Side-chain changes in a minibinder against a winged helix-turn-helix regulator

A phenylalanine, the only aromatic residue in the site, lay on a target strand among aliphatic and acidic neighbors. The target was a winged helix-turn-helix transcriptional regulator from Candidatus Verstraetearchaeota, and its partner was a 63-residue minibinder. Every structure and verdict here came from prediction, with no affinity ever measured.

Target sequence: MSRLLKKYIKSIIEVYLLDGRIIRGRLVQIDEETMDIFLENCIDSEGRSSPATVIMGGSVLYINILSPPSKETLEDRILRILANNSNITIAEIAKILNIKPSSVRSAISRLKKKGLLFGNEANIEKNK

Starting binder: SLTEDEALRMVSPRQRELLRMAIALVRRQIPGLSPEEVFARVVIVEPTPEERRIMELALRRLA

The predicted pose of the binder on its target:
């Protein structure tokens, strides 16, 4: 049963914690014996983000798989940049990724519609 | 009180591997981060504050 979870490395998952919090992120690694979990590019139910979250299995109530495993998308690359840079501008993101600012804005709009951004991250376009 | 070296010895080998993977991931995303900048970017979720402190001290030692 637990060995099935390794096939979801690179999937987006939700981890439901015993204290009532929910953490959504991309599964990087899981120890199926302990249910220790390593996630990247996380958002929690309180709206906080993190580039890397390590969850010990004693905290885990259950896990929900939201997507099949997939290669990193533009949206994922932007989430990673935002998780590592709290005050970064759209122009700076576009320069890092070597793409047009309009493409970054479109991807951010899609992330916002998916509920994957916090309020301050969702307002990034308003930084002059 | 508990030292970083003592904490590192208290976490399991598999837990140390997870911490090293998190450090490597953060540094690959942003090369050149100091140990403190890496520590600030890794979130640890544990059932108790005591277990979290042990893992955080171990993380500081590895970063």
């Amino acid at each position: 049963m637990s060995r099935l979870l390794k096939k979801y490395i690179k999937s987006i998952i939700e981890v439901y914690l015993l204290d009532g919090r929910i953490i959504r992120g991309r599964l990087v690694q899981i120890d199926e014996e302990t249910m220790d979990i390593f996630l990247e590019n996380c958002i929690d139910s309180e709206g906080r983000s993190s580039p890397a979250t390590v969850i010990m299995g004693g905290s885990v109530l259950y896990i929900n798989i939201l997507s099949p495993p997939s290669k990193e998308t533009l949206e994922d690359r932007i989430l990673r940049i935002l998780a590592n840079n709290s005050n970064i501008t759209i122009a700076e993101i576009a320069k890092i990724l070597n793409i047009k600012p309009s493409s970054v804005r479109s991807a951010i709009s899609r992330l916002k519609k998916k509920g994957l951004l916090f309020g301050n991250e969702a307002n990034i376009e308003k930084n002059k | 009180s508990l030292t970083e070296d003592e904490a590192l010895r208290m976490v399991s080998p598999r837990q140390r591997e997870l911490l090293r993977m998190a450090i490597a991931l953060v540094r690959r995303q942003i090369p050149g981060l100091s140990p403190e900048e890496v520590f600030a970017r890794v979130v640890i979720v544990e059932p108790t504050p005591e277990e979290r402190r042990i893992m955080e001290l171990a993380l500081r030692r590895l970063a």

The binder's second helix lay across that phenylalanine, target F38, while its strand paired with the backbone of target A52, V54 and M56. Each variant was made from the best design so far, which we'll call the template.

1. We began with E46K, a charge reversal in the loop after the binder's strand, where glutamate rested against target M56. Here the change sharply lowered predicted binding. Lysine still touched M56, and binder V26 gained contact with target P51, so the contacts did not explain the loss. Positive charge may have been unwelcome at this spot.

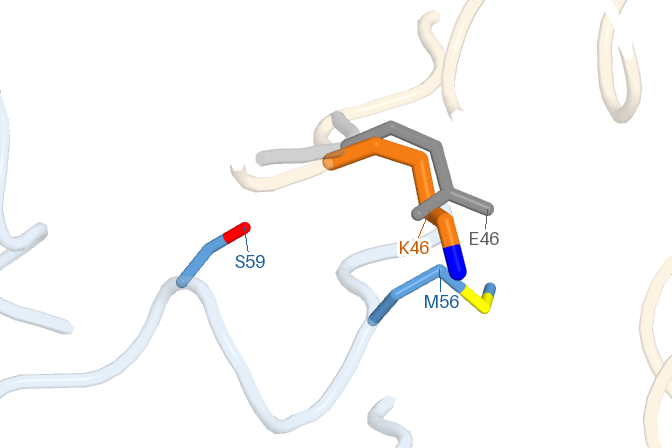
E46K beside target M56 and S59, with the old side chain gray, the new one orange and target residues blue. In every panel, a dashed line is a polar contact in that particular model; the text counts only contacts that most of the models share.

2. Next came L25K+V45Y+M55K. Helical L25 had touched target F38 and E40, strand residue V45 target L17 and I55, and M55, in the fourth helix, target M56. Introducing these changes brought a steep decline in predicted binding. Yet K25 formed a salt bridge with target E40, Y45 reached further to target R21, I23, T53 and D44, and K55 kept its partner. Added contacts were evidently no guarantee, and no single change could be blamed.

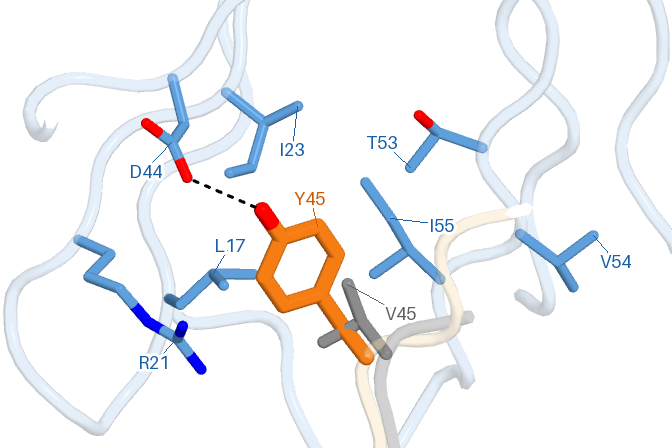
V45Y among target L17, R21, I23, D44 and I55.

3. F39A+V43N replaced a third-helix phenylalanine that had no lasting target contact and a strand valine lying against target S50 and T53. For the binder carrying this pair, predicted association was favored over the template. N43 kept the backbone hydrogen bonds and the T53 contact, A39 stayed off the target, and binder L25 picked up target P51. The cause of the gain was unclear, but both changes entered the template.

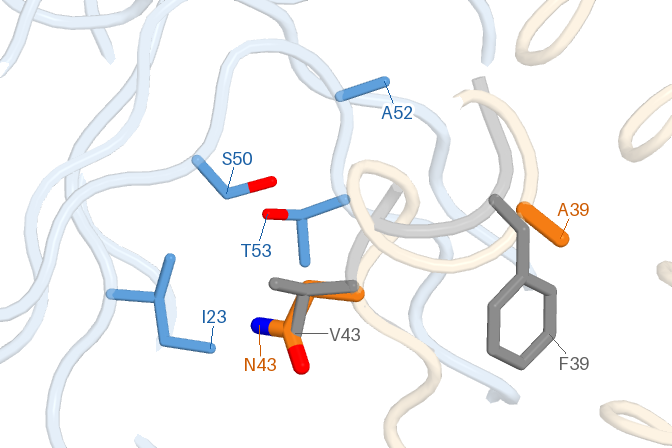
F39A+V43N with target I23, S50, A52 and T53.

4. A22I enlarged a second-helix alanine that sat against target F38. With this change, the modelled association seemed to deteriorate. Isoleucine reached target A52 as well, but binder L25 lost target F38 and P51, and binder Q15 lost target M56. The branched side chain probably needed more room than the helix had there.

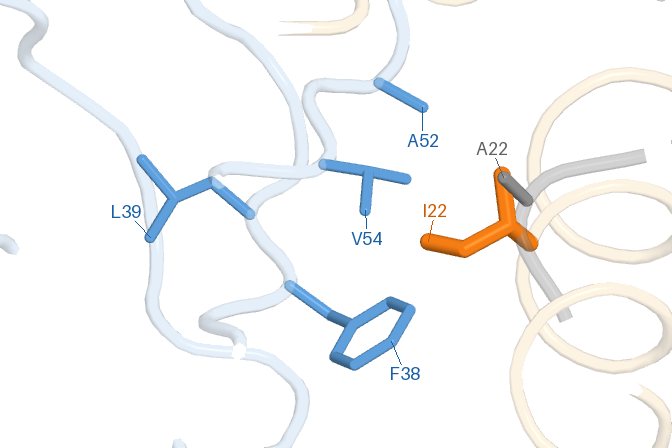
A22I near target F38, L39, A52 and V54.

5. R14H+Q15Y+R41Y altered three helical residues: R14 had a salt bridge to target D31, Q15 touched target M56, and R41 met target S50 and P51. Here the trio greatly reduced computed binding. H14 hydrogen-bonded to D31, Y15 spread over target D36, V54 and M56, and Y41 kept arginine's contacts. The rings may have fitted poorly, though their effects could not be separated.

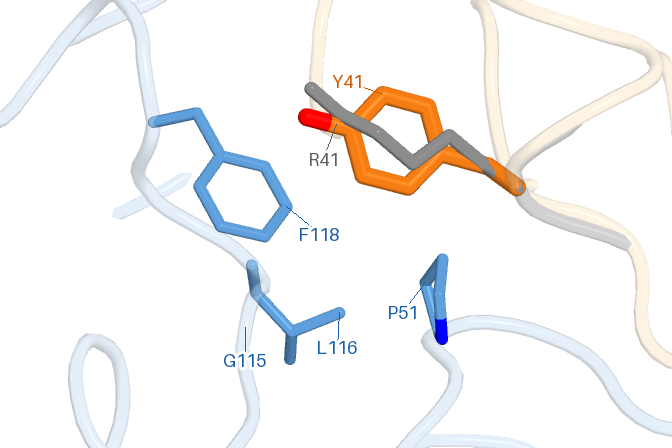
R41Y near target P51, L116 and F118, with the old binder laid onto the new pose.

6. L18Y put a ring in the second helix, where leucine had leaned on target Q29. Introducing it gave a decline in predicted binding. Tyrosine kept that contact, added target D36, I37, F38 and V54, and hydrogen-bonded to the backbone of target D31. So many new neighbors may have meant crowding more than a good fit.

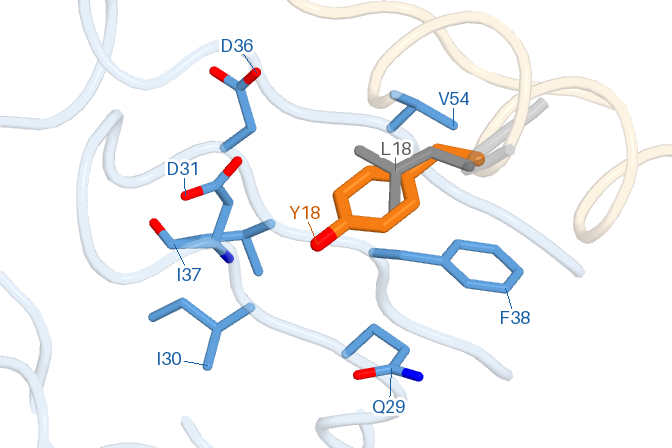
L18Y among target Q29, D31, D36, F38 and V54.

7. R14S+I30E replaced the arginine paired with target D31 and a loop isoleucine touching target N84. For this binder, predicted association was on par with the template, which was retained. Serine hydrogen-bonded to D31, while E30 only grazed N84. The salt bridge appeared dispensable, at least with a small polar substitute.

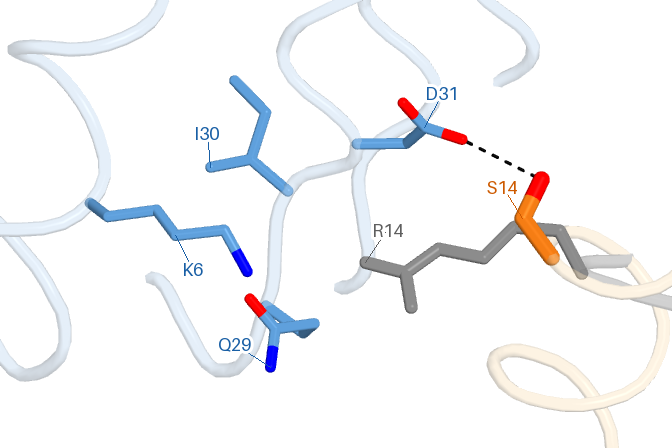
R14S near target K6, Q29 and D31.

8. L18V shortened the leucine that met target Q29. With valine there, the modelled association seemed to weaken. The side chain touched target V54 instead, and binder I30 lost target N84. Taken with the tyrosine result, this suggested that leucine had a suitable reach and shape; valine is also generally less comfortable in a helix.

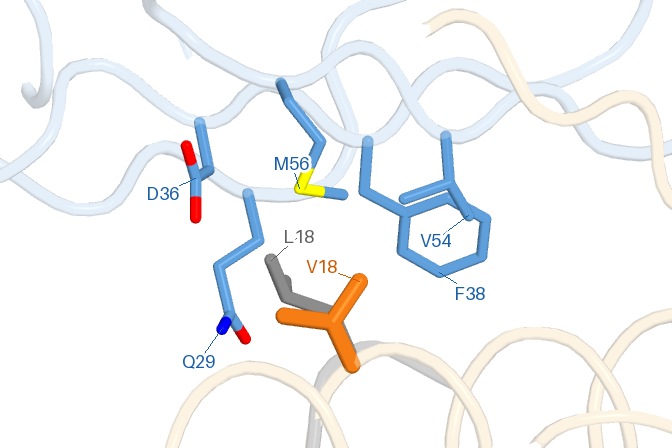
L18V near target Q29, D36, F38 and V54.

9. In I30D+N43A, the old isoleucine had touched target N84, and the asparagine had lain against target T53 while pairing with target A52 and V54. Here the changes kept predicted binding steady, and the template stood. D30 had no stable target partner, but A43 preserved all of asparagine's contacts. That made sense for a position working largely through its backbone.

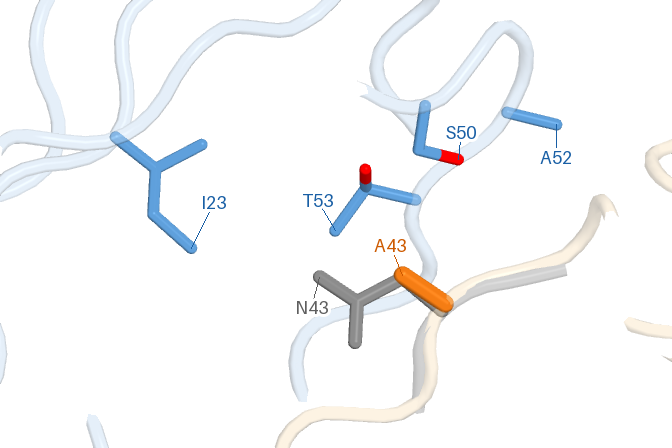
N43A beside target S50, A52 and T53.

10. A22W+R41T+N43Y changed the alanine on target F38, the arginine by target S50 and P51, and the asparagine on target T53. Introducing all three produced a large drop in predicted binding. The binder could not be placed reliably, so there were no new contacts to read. Given A22I, crowding by tryptophan was a plausible but unproven cause.

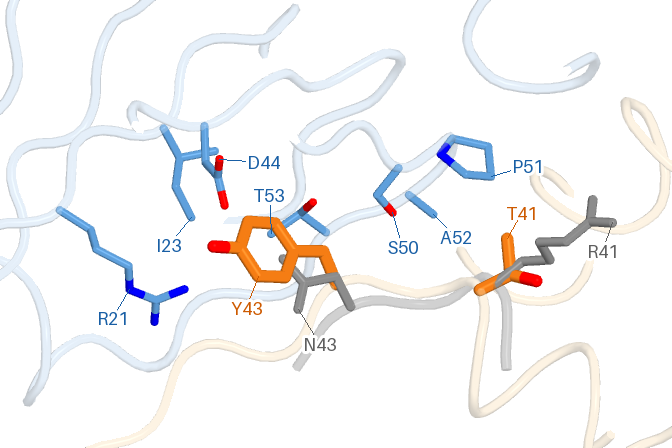
R41T+N43Y near target S50, P51 and T53, with the variant laid onto the earlier design's pose.

11. Q29L+V45I came next. Binder Q29, ending the second helix, had hydrogen-bonded to target N41 and N84 and touched target R80; V45 lay on target L17 and I55. For the binder carrying both changes, predicted association was disfavored relative to the template. I45 reproduced valine's contacts, whereas L29 merely brushed its surroundings. Losing the amide's hydrogen bonds might have mattered, though neither change was tested alone.

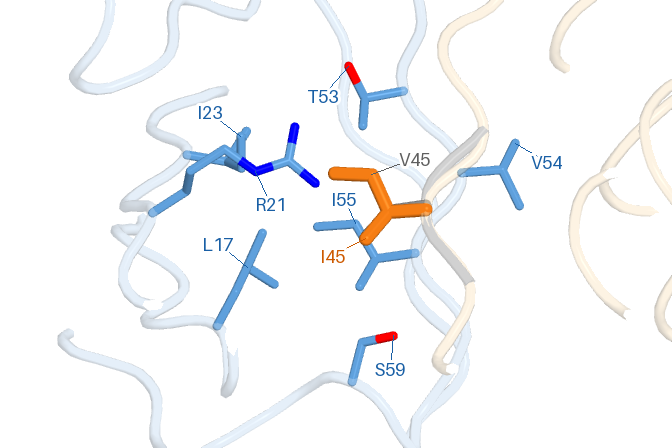
V45I among target L17, I23 and I55.

12. Q29T+N43Q+M55H changed that same glutamine, along with the residues resting on target T53 and M56. With these changes, the modelled association seemed to hold, and the template was kept. T29 scarcely reached target N84, Q43 added a hydrogen bond to T53, and H55 stayed on M56. Either binder Q29's hydrogen bonds were not essential, or gains elsewhere offset them.

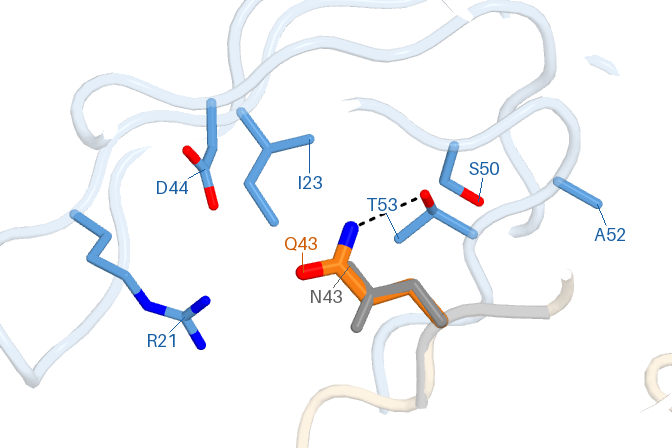
N43Q near target S50, A52 and T53.

13. L25S put a small hydroxyl group in the second helix, where leucine had covered target F38, E40 and P51. Here the change raised predicted binding, and it joined the template. Serine still touched F38 and now hydrogen-bonded to E40. Binder R28 also gained a salt bridge to E40, and binder Q29 bonded to the backbone of P51. A small polar residue probably suited this acidic edge better and let its neighbors settle in.

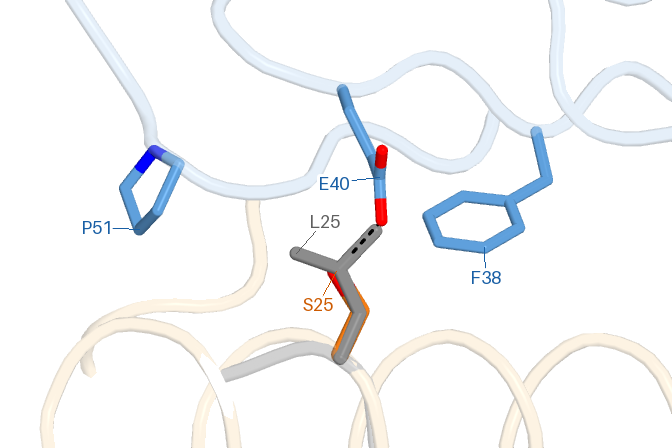
L25S with target F38, E40 and P51, the old binder laid onto the new pose.

14. V45A trimmed the strand valine that rested on target L17 and I55. Introducing alanine led to a decline in computed binding. The backbone pairing and the I55 contact survived, but L17 was out of reach. This position apparently needed enough side chain to cover the hydrophobic patch.

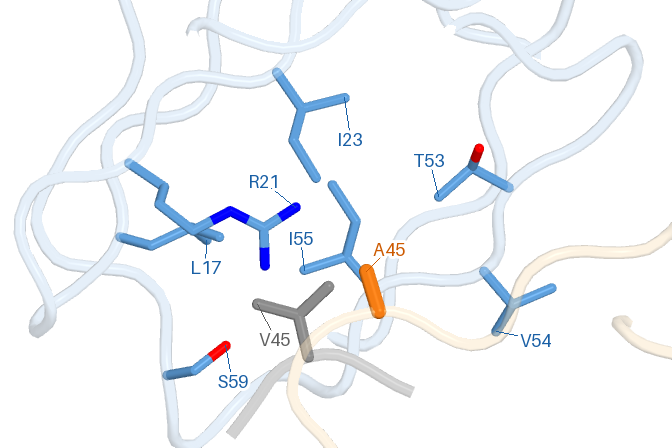
V45A near target L17, I23 and I55.

15. L18T+R28F+P31E replaced the leucine on target Q29 and D36, the arginine bridging to target E40, and a loop proline with no regular target contact. For this binder, predicted association was strongly disfavored against the template. T18 hydrogen-bonded to target Q29, F28 found target L79 and L116, and E31 met target F118, but the salt bridge went and binder S25 left target F38. The earlier changes at position 18 made threonine a suspect, without clearing the others.

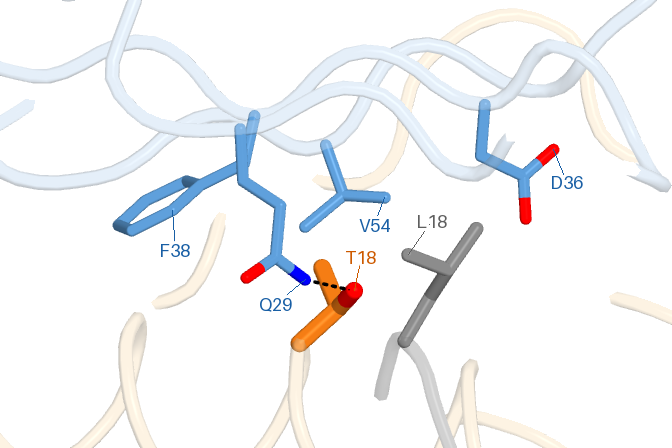
L18T among target Q29, D36, F38 and V54.

16. R28K kept the positive charge of the helical residue paired with target E40. With lysine, the modelled association seemed unchanged, and arginine stayed in the template. K28 made no persistent target contact, which suggested that this salt bridge contributed little by itself.

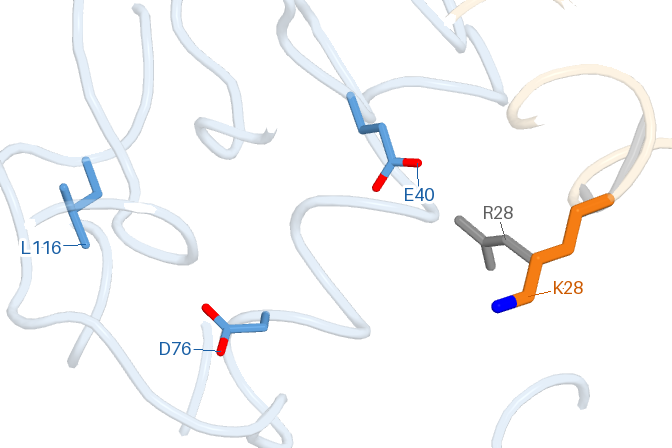
R28K with target E40, D76 and L116.

17. N43V+V45K+E46A reworked the strand and following loop, where N43 had touched target T53, V45 target L17 and I55, and E46 target M56 and S59. Here the combination raised predicted binding and became the template. The restored V43 regained target S50. K45 kept valine's partners and added target I23, despite the like charge of target R21 nearby. A46 held its contacts, and binder P47 and E51 both gained M56. Lysine's long hydrocarbon stem may have served as a hydrophobic surface, but the credit belonged to the set.

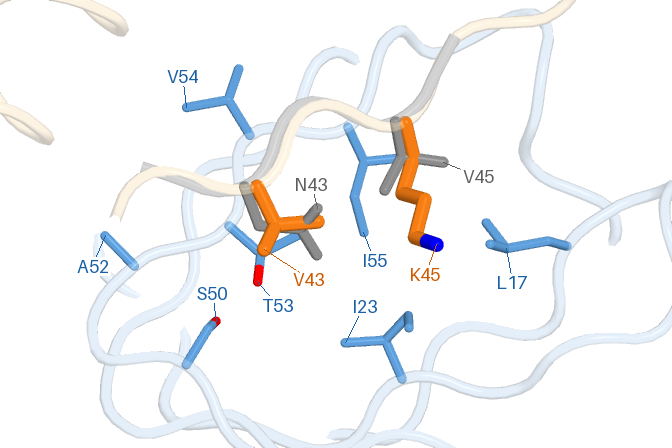
N43V+V45K with target L17, I23, S50, T53 and I55.

18. A22D+R28I+A46G changed the alanine on target F38, the arginine paired with target E40, and the loop alanine on target M56. Introducing them brought a severe decline in predicted binding. No trustworthy arrangement of the complex emerged. Burying a carboxylate against a phenyl ring would be costly, and glycine could have loosened the loop, but both ideas remained conjecture.

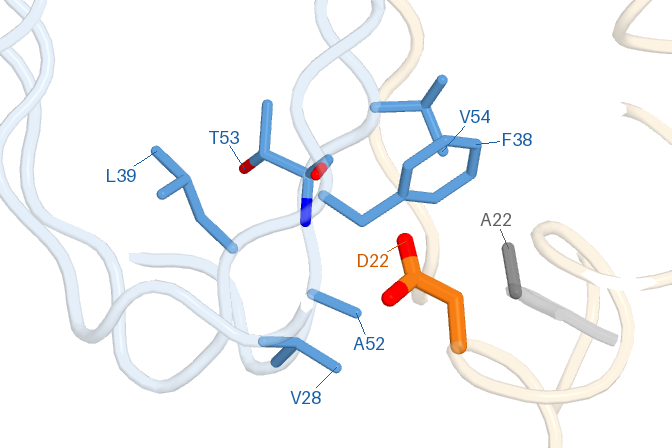
A22D near target F38, A52 and V54.

19. R14S, now on its own, removed an arginine that had salt bridges to target D31 and E33. For the binder carrying serine, predicted association was level with the template, which remained in place. S14 again hydrogen-bonded to D31, supporting the idea that this position did not require a charge.

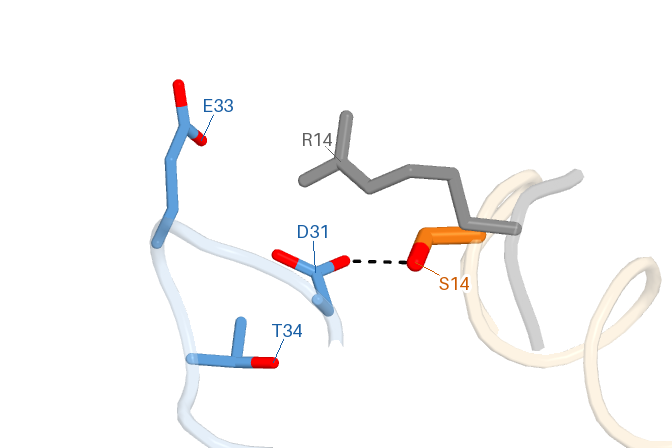
R14S beside target D31, E33 and T34.

The best design overall was variant 17, with predicted binding far better than the start. It carried L25S+F39A+V45K+E46A, position 43 having returned to valine.

Final binder: SLTEDEALRMVSPRQRELLRMAIASVRRQIPGLSPEEVAARVVIKAPTPEERRIMELALRRLA

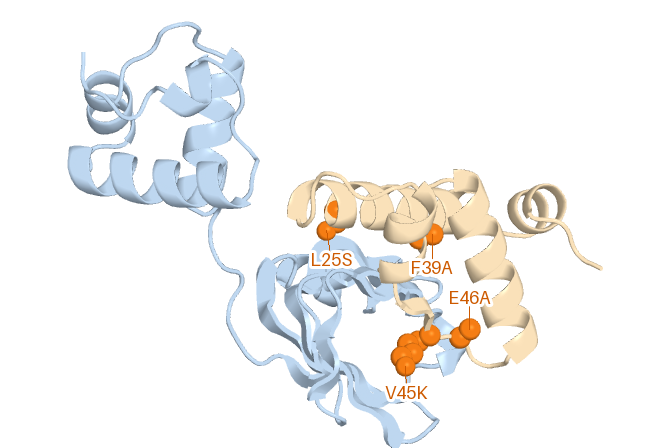
The final complex, with the target pale blue, the binder pale orange and side chains differing from the start as orange spheres.

So what did this target want? The predictions favored a binder strand whose positions 43 and 45 paired with the backbone of target A52, V54 and M56. Position 43 accepted valine, asparagine, alanine or glutamine. Position 45 did best with valine or, alongside other changes, lysine, both of which reached target L17 and I55. Alanine or glutamate served at position 46.

On the helix crossing target F38, the predictions favored leucine at 18, a small alanine at 22, and serine at 25 to hydrogen-bond with target E40. The salt bridges from binder positions 14 and 28 each looked optional. The things to avoid were lysine at 46, alanine at 45, a shorter or aromatic residue at 18, and bulk or probably charge at 22. Throughout, a longer list of contacts was a poor guide to better predicted binding.